# Sequence changes in a minibinder against a DUF4926 domain-containing protein

The target is a DUF4926 domain-containing protein from Gammaproteobacteria.

Target sequence: MPYTKCSQCGEEFHLRITSDDSLKDLKGKEESGRVHCIGCFKSIKEYDVVKVIKLNKNVPEAKVGDIGAVVMVYGNQEFEVECVLKNGYTKWLGTFTKSQLKWVQPPPELNT

Starting binder sequence: QQLFIARLRLFKKTGNTGITIILYIIFIILREKLIKILQKEGINDPYITIRYKIEIYKFIKKIMKKLKKQ

A model of the two together, with the target as the first chain:
Amino acid sequence: MPYTKCSQCGEEFHLRITSDDSLKDLKGKEESGRVHCIGCFKSIKEYDVVKVIKLNKNVPEAKVGDIGAVVMVYGNQEFEVECVLKNGYTKWLGTFTKSQLKWVQPPPELNT
Amino acid sequence: QQLFIARLRLFKKTGNTGITIILYIIFIILREKLIKILQKEGINDPYITIRYKIEIYKFIKKIMKKLKKQ
């Protein structure tokens, strides 16, 4: 059962799907000899939740693994991201490239 | 302090310094309301906090879009 590493973020995952759910629950993608996990493969849209996977010299407070929300999109390659502390204050806010981010999930829903 | 400058940069896309300052004041007011709600409700879930922040940004962007169409 082969594990592979994502070319973008380095996270290990199973590329091959052995169930009938392969069309709905892809864990990653292989193209042109490169392997990407779903989070690195997926396009990032406004208000998506993202994770920092590479350091950004222009946002020195951002650490790899930080979670943020996309608050603005600049074309297809640049994203304004805000990392929010659970107390409501901002840890950092700045512009990241697609290669520095991993998609995590769509905008969270309120459970009221 | 540096978050203030970063947010001003974001809102400066209107091209008007006065409007940028007004939008920032509105953002601060809405943020303070959010923080008080989180404290009052005892909410510690960062994803809920993110969702509320998204709604603040959506409101500000709606105002910015109206100003750009002039």

The structures and effects described here are computed by a prediction model, not measured, and may not reflect real binding.

## 1. Arg7 and Ile54

Isoleucine in place of Arg7 on helix 1, combined with tyrosine in place of Ile54 on helix 3, leaves the binder's predicted hold on the target looser than that of the starting design, which remains the current lead. In the lead, Arg7 forms a salt bridge with the target's Glu82 and a hydrogen bond to Thr90, while Ile54 rests against Tyr47 and Ala69. The variant's own contacts are not confidently placed. Isoleucine has no charge to offer Glu82, which may explain part of the loss, but the two mutations cannot be separated.

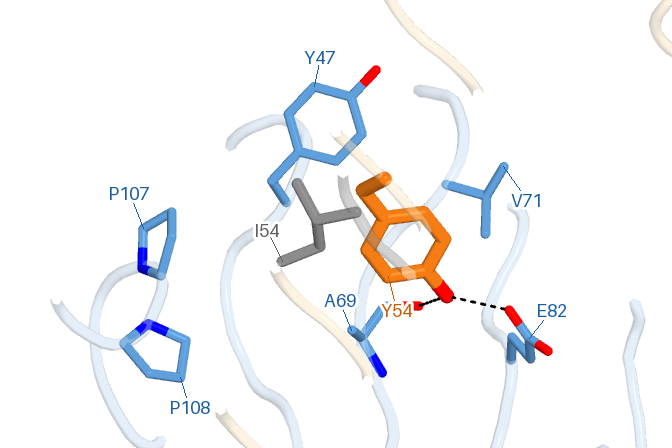
Close-up of tyrosine in place of Ile54 (old side chain gray, new one orange), with target residues Tyr47, Ala69, Val71, Glu82, Pro107 and Pro108 in blue. These views use one predicted model apiece and draw its polar contacts as dashes; a bond that most other predictions lack is treated as absent in the text.

## 2. Leu3 and Lys53

Isoleucine replaces Leu3 on helix 1, and glutamine replaces Lys53 on helix 3. According to the prediction, this variant binds the target better than the current lead, so both mutations are carried forward. Leu3 touches the target's Thr90 and Trp92; Ile3 keeps only Thr90. Lys53 makes a salt bridge with Glu82 and hydrogen bonds to Thr90 and the backbone of Gly88. Gln53 retains a hydrogen bond to Glu82 and contact with Val84. The contacts shrink overall, so they do not explain the gain.

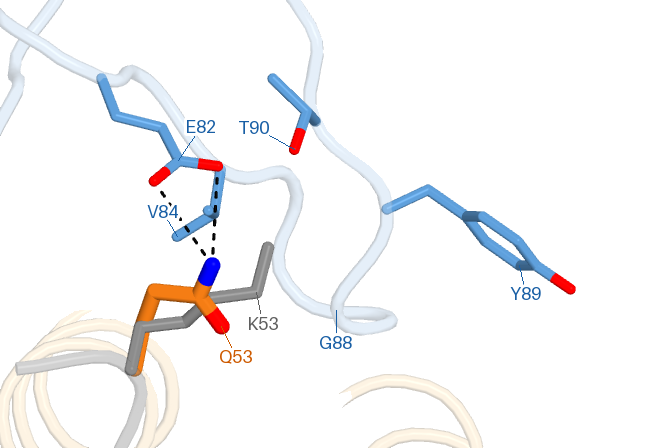
Close-up of glutamine in place of Lys53, with target residues Glu82, Val84, Gly88, Tyr89 and Thr90.

## 3. Arg31

Glutamine in place of Arg31, on helix 2 within the binding region, is predicted to favor binding to the target, and it joins the current lead. Arg31 forms a salt bridge with the target's Glu82 and hydrogen bonds to Thr90 and the backbone of Gly88. Gln31 gives up the salt bridge and keeps the hydrogen bonds. Arg7 already supplies a positive charge at Glu82, so a second one here may be dispensable; that is an inference. As a single mutation, this step isolates the effect.

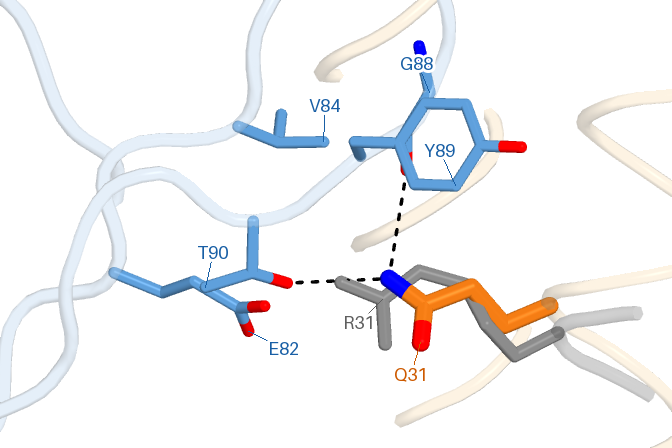
Close-up of glutamine in place of Arg31, with target residues Glu82, Val84, Gly88, Tyr89 and Thr90.

## 4. Ala6 and Thr14

If the current lead is edited to carry arginine in place of Ala6 and leucine in place of Thr14, both on helix 1, it is expected to bind the target more strongly. Both mutations are kept. Ala6 only touches the target's Leu93. Arg6 keeps that contact and adds a salt bridge with Glu61 and hydrogen bonds to the backbone of Asn58 and Leu93. Thr14 has no steady partner, whereas Leu14 settles against Met72. The new charge pairing and the new hydrophobic contact are both plausible sources of the gain, and this step cannot divide the credit.

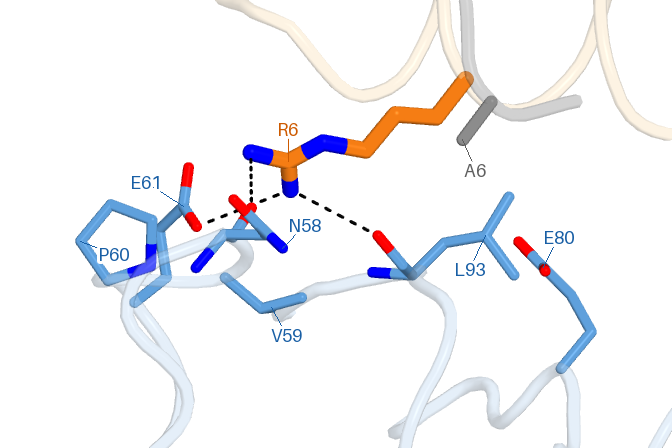
Close-up of arginine in place of Ala6, with target residues Asn58, Val59, Pro60, Glu61, Glu80 and Leu93.

## 5. Leu14 and Arg51

Phenylalanine in place of Leu14 on helix 1, together with glutamine in place of Arg51 on helix 3, looks like a loss for binding in the model, and the current lead stands. Phe14 still meets the target's Met72, as Leu14 does. Arg51 hydrogen-bonds to the backbone of Pro108 and lies against Pro108 and Leu110; Gln51 keeps the contacts but not the hydrogen bond. That missing bond is a likely contributor, though the bulkier Phe14 cannot be excluded.

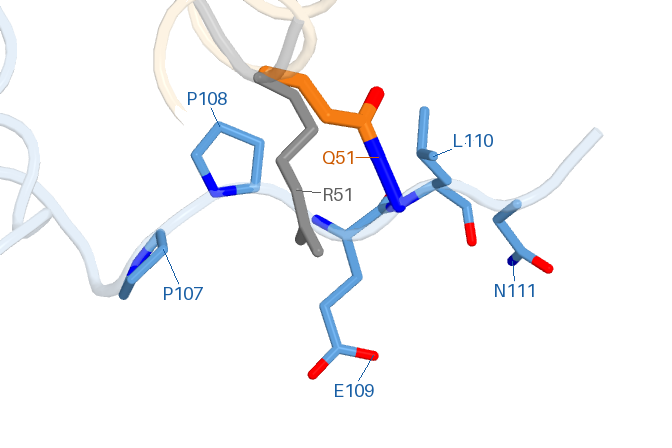
Close-up of glutamine in place of Arg51, with target residues Pro107, Pro108, Glu109, Leu110 and Asn111.

## 6. Asn44 and Tyr47

Aspartate in place of Asn44, in the loop before helix 3, and asparagine in place of Tyr47, on helix 3, leave the predicted hold on the target as it is in the current lead, which is retained. Asn44 hydrogen-bonds to the target's Lys86; Asp44 still touches Lys86 but lacks that bond. Tyr47 reaches Val49, Gln105 and Pro108, while Asn47 meets only Pro108. The smaller side chain covers less of the target, yet the model registers no clear cost. The contacts alone do not say why.

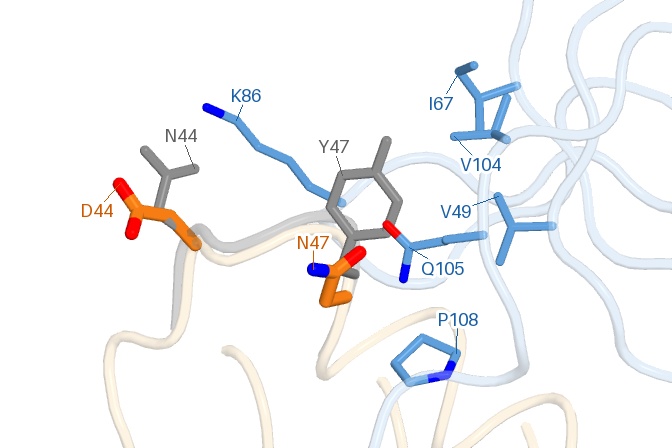
Close-up of asparagine in place of Tyr47 and aspartate in place of Asn44, with target residues Val49, Ile67, Lys86, Val104, Gln105 and Pro108.

## 7. Gln31 and Ile43

Phenylalanine replaces Gln31 on helix 2, and leucine replaces Ile43 in the following loop. According to the prediction, this variant binds the target far worse than the current lead, which is unchanged. Gln31 hydrogen-bonds to the target's Thr90 and the backbone of Gly88. Phe31 makes only marginal contact with that area, and its side chain cannot form hydrogen bonds of this kind. This probably matters more than the change at position 43, where Ile43 has only a faint contact with Lys86 and Leu43 has none, but the pair is not separated.

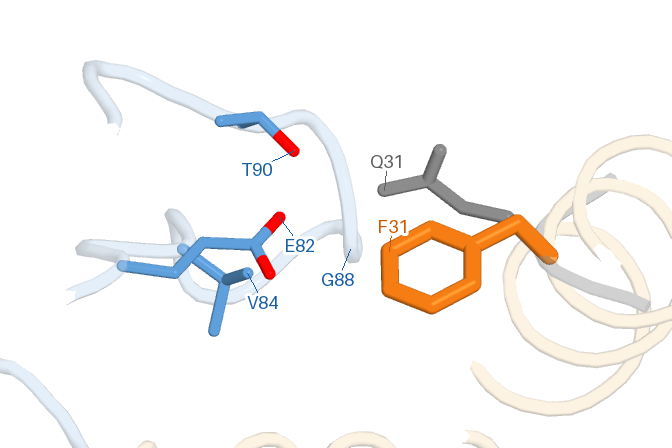
Close-up of phenylalanine in place of Gln31, with target residues Glu82, Val84, Gly88 and Thr90.

## 8. Ile35 and Asp45

Alanine in place of Ile35, on helix 2 within the binding region, and valine in place of Asp45, in the loop before helix 3, are together predicted to disfavor binding strongly. The current lead is kept. Ile35 lies against the target's Gly88 and Tyr89, while Asp45 has no steady target contact. The variant's contacts are not reliably placed. Alanine is much smaller and would cover less of Tyr89, a possible reason for the drop, but Val45 may share the blame.

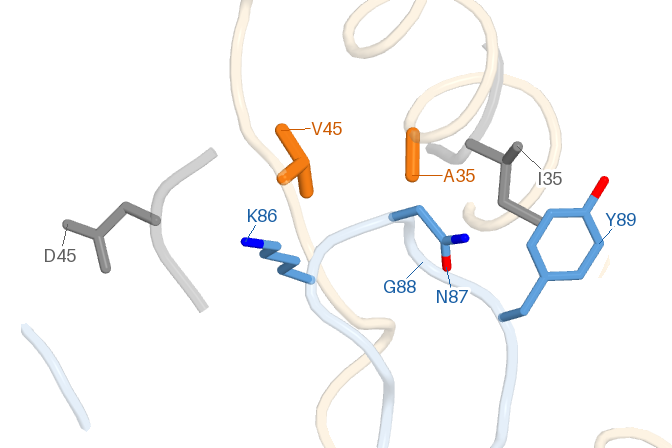
Close-up of alanine in place of Ile35 and valine in place of Asp45, laid onto the earlier design's pose, with target residues Lys86, Asn87, Gly88 and Tyr89.

## 9. Tyr47 and Gln53

If the current lead is edited to carry asparagine in place of both Tyr47 and Gln53, on helix 3, it is expected to bind the target less strongly, so neither mutation is adopted. Asn47 again keeps Pro108 and gives up Val49 and Gln105. Gln53 hydrogen-bonds to the target's Glu82 and touches Val84; Asn53 has only faint contact with either. Asparagine is one carbon shorter than glutamine, which may leave it short of Glu82. The hydrogen bonds from Gln31 also disappear, so the loss has no single clear source.

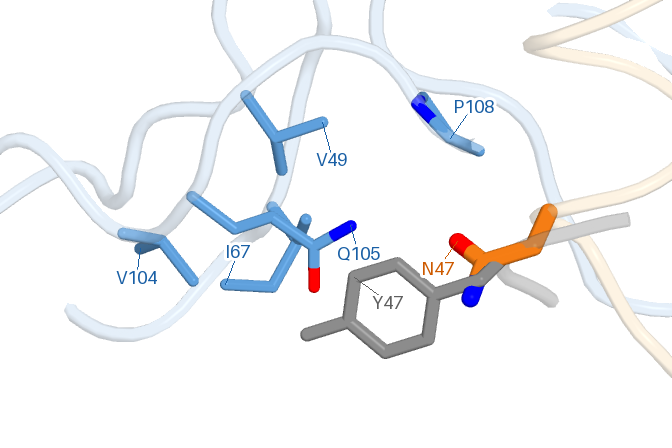
Close-up of asparagine in place of Tyr47, with target residues Val49, Ile67, Val104, Gln105 and Pro108.

## 10. Ile3 and Arg6

Threonine in place of Ile3 and glutamine in place of Arg6, both on helix 1, amount to a predicted non-event for binding, and the current lead stays. Ile3 touches the target's Thr90 and Trp92; Thr3 keeps Thr90. Arg6 loses its salt bridge with Glu61 and its hydrogen bonds to the backbone of Asn58 and Leu93, leaving Gln6 with only contact to Leu93. The polar contacts of Arg6 may therefore carry little weight, unless Thr3 offsets their loss.

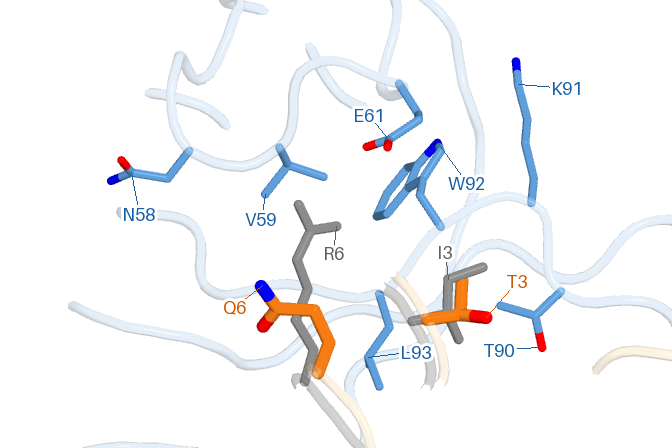
Close-up of glutamine in place of Arg6 and threonine in place of Ile3, with target residues Asn58, Val59, Glu61, Thr90, Lys91, Trp92 and Leu93.

## 11. Tyr52 and Tyr57

Phenylalanine in place of Tyr52 and of Tyr57, both on helix 3, leaves the predicted hold on the target looser than in the current lead, which is retained. Position 52 touches the target's Leu110 before and after. Tyr57 lies against Val71 and Glu82 and hydrogen-bonds to Glu82; Phe57 keeps Val71, gains Tyr47 and loses Glu82. Phenylalanine lacks the hydroxyl group, so the missing hydrogen bond is the likelier reason, although the mutations are tested together.

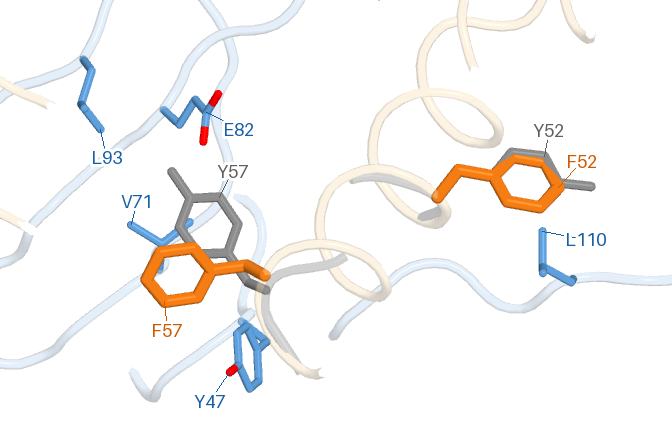
Close-up of phenylalanine in place of Tyr57 and Tyr52, with target residues Tyr47, Val71, Glu82, Leu93 and Leu110.

## 12. Tyr47 and Thr49

Asparagine replaces Tyr47 and isoleucine replaces Thr49, both on helix 3. According to the prediction, this variant binds the target no differently from the current lead, which is unchanged. Asn47 once more keeps only Pro108. Thr49 hydrogen-bonds to the backbone of the target's Lys86 and touches Val84 and Lys86; Ile49 keeps the contacts without the bond. Isoleucine's larger hydrophobic surface may compensate beside Val84, but this is only an inference.

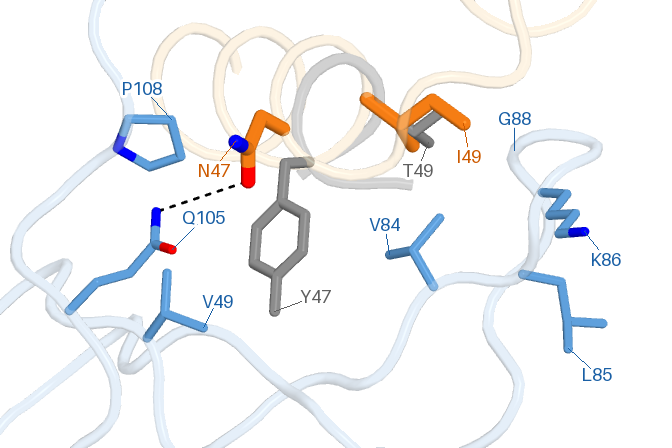
Close-up of isoleucine in place of Thr49 and asparagine in place of Tyr47, with target residues Val49, Val84, Leu85, Lys86, Gly88, Gln105 and Pro108.

## 13. Phe27

Leucine in place of Phe27, on helix 2 at the margin of the binding region, is predicted to disfavor binding, and the current lead is kept. Phe27 has only a slight contact with the target's Glu82, and Leu27 has no steady one. Elsewhere, Lys13 loses Met72 and Lys61 loses Tyr47. As a single mutation, this step assigns the loss to position 27, but such small contact changes hardly explain it.

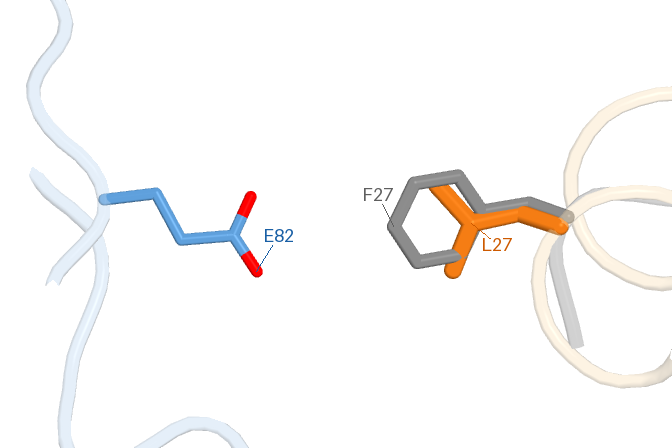
Close-up of leucine in place of Phe27, with target residue Glu82.

## 14. Tyr57

If the current lead is edited to carry leucine in place of Tyr57, on helix 3, it is expected to bind the target less strongly, and the lead remains as it is. Tyr57 touches the target's Val71 and Glu82 and hydrogen-bonds to Glu82. Leu57 keeps only Val71. Leucine is nonpolar and cannot replace the bond to Glu82, a probable reason for the loss. Here the mutation stands alone, so the effect belongs to position 57.

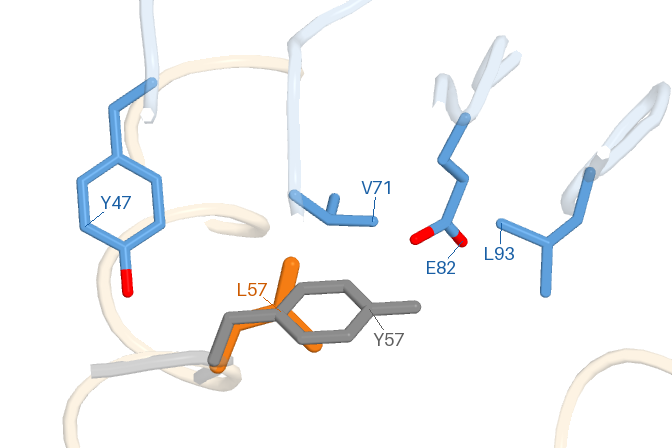
Close-up of leucine in place of Tyr57, with target residues Tyr47, Val71, Glu82 and Leu93.

## 15. Phe4 and Gln53

Methionine in place of Phe4 on helix 1, with arginine in place of Gln53 on helix 3, comes out as a predicted gain for binding, and both mutations enter the current lead. Position 4 has no steady target contact before or after. Gln53 hydrogen-bonds to the target's Glu82; Arg53 forms a salt bridge with it, hydrogen-bonds to Thr90 and the backbone of Gly88, and still touches Val84. Gln31 loses its own bonds to Thr90 and Gly88. The added charge pairing probably helps, though a contribution from Met4 is not ruled out.

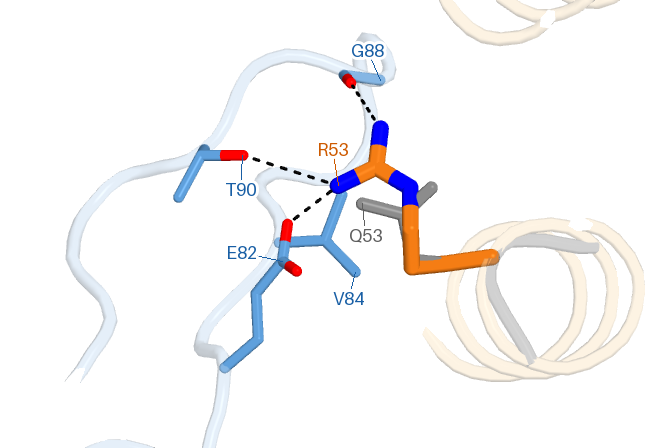
Close-up of arginine in place of Gln53, with target residues Glu82, Val84, Gly88 and Thr90.

## 16. Ile35 and Ile50

Alanine in place of Ile35 on helix 2, together with valine in place of Ile50 on helix 3, leaves the predicted hold on the target looser than in the current lead, which is retained. Ala35 keeps the target's Tyr89 but loses Gly88. Val50 keeps Pro108 but loses Val84. Gln31 and Glu32 gain contact with Tyr89, while Leu38 and Asn44 lose theirs with Asn87 and Lys86. Both new side chains are smaller, so reduced hydrophobic contact is a reasonable explanation, shared between them.

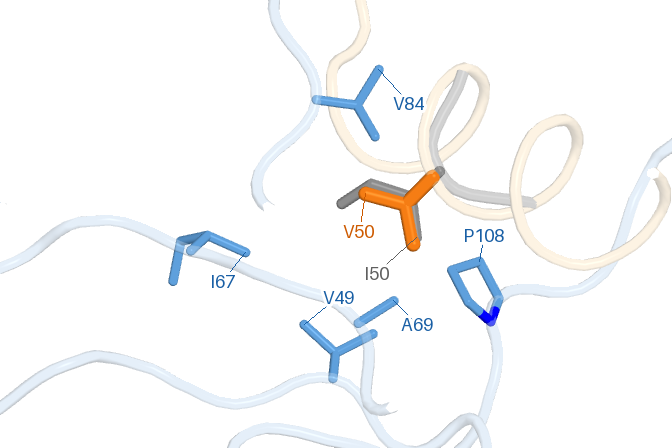
Close-up of valine in place of Ile50, with target residues Val49, Ile67, Ala69, Val84 and Pro108.

## Final design and what the target wants

The best design is the one from step 15, predicted to bind far better than the start. It carries Ile3, Met4, Arg6, Leu14, Gln31 and Arg53.

Final binder sequence: QQIMIRRLRLFKKLGNTGITIILYIIFIILQEKLIKILQKEGINDPYITIRYRIEIYKFIKKIMKKLKKQ

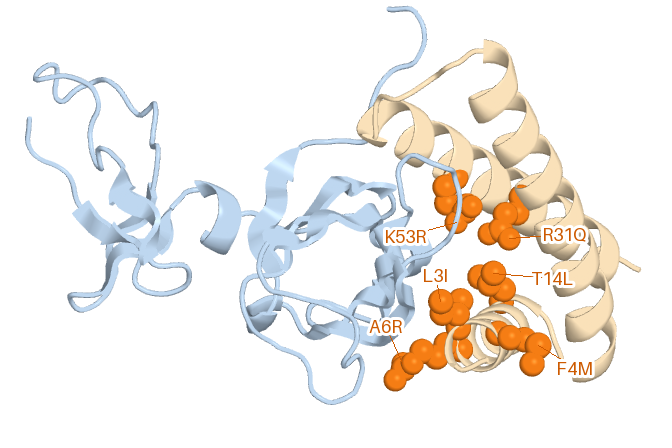
The whole final complex, with the target in pale blue, the binder in pale orange and the side chains that differ from the start as orange spheres.

The predictions favor a binder that answers the target's Glu82 with positive charge and a tyrosine hydroxyl. Arg7, Arg53 and Tyr57 do this in the final model. The case is firmest for Tyr57, since leucine alone weakens the prediction there and phenylalanine does so in a pair. Position 53 is subtler: glutamine appears in one improved pair and arginine in a later one, while asparagine appears in a weakened pair.

Position 31 favors glutamine over arginine, and phenylalanine there is best avoided, though it is tested only beside another mutation. Hydrophobic bulk seems to suit positions 35 and 50, facing Gly88, Tyr89, Val84 and Pro108: alanine at 35 occurs in two weakened pairs, valine at 50 in one. Leu14 against Met72 and Arg51 at Pro108 are sensible to keep, with similar doubt. Phe27 also merits keeping, although its contacts do not show why.

Positions 3, 6, 44, 47 and 49 look more permissive, since each accepts a substitution within a pair predicted to be neutral. They offer room for change, provided the contacts at Glu82 and the hydrophobic surface around it stay intact.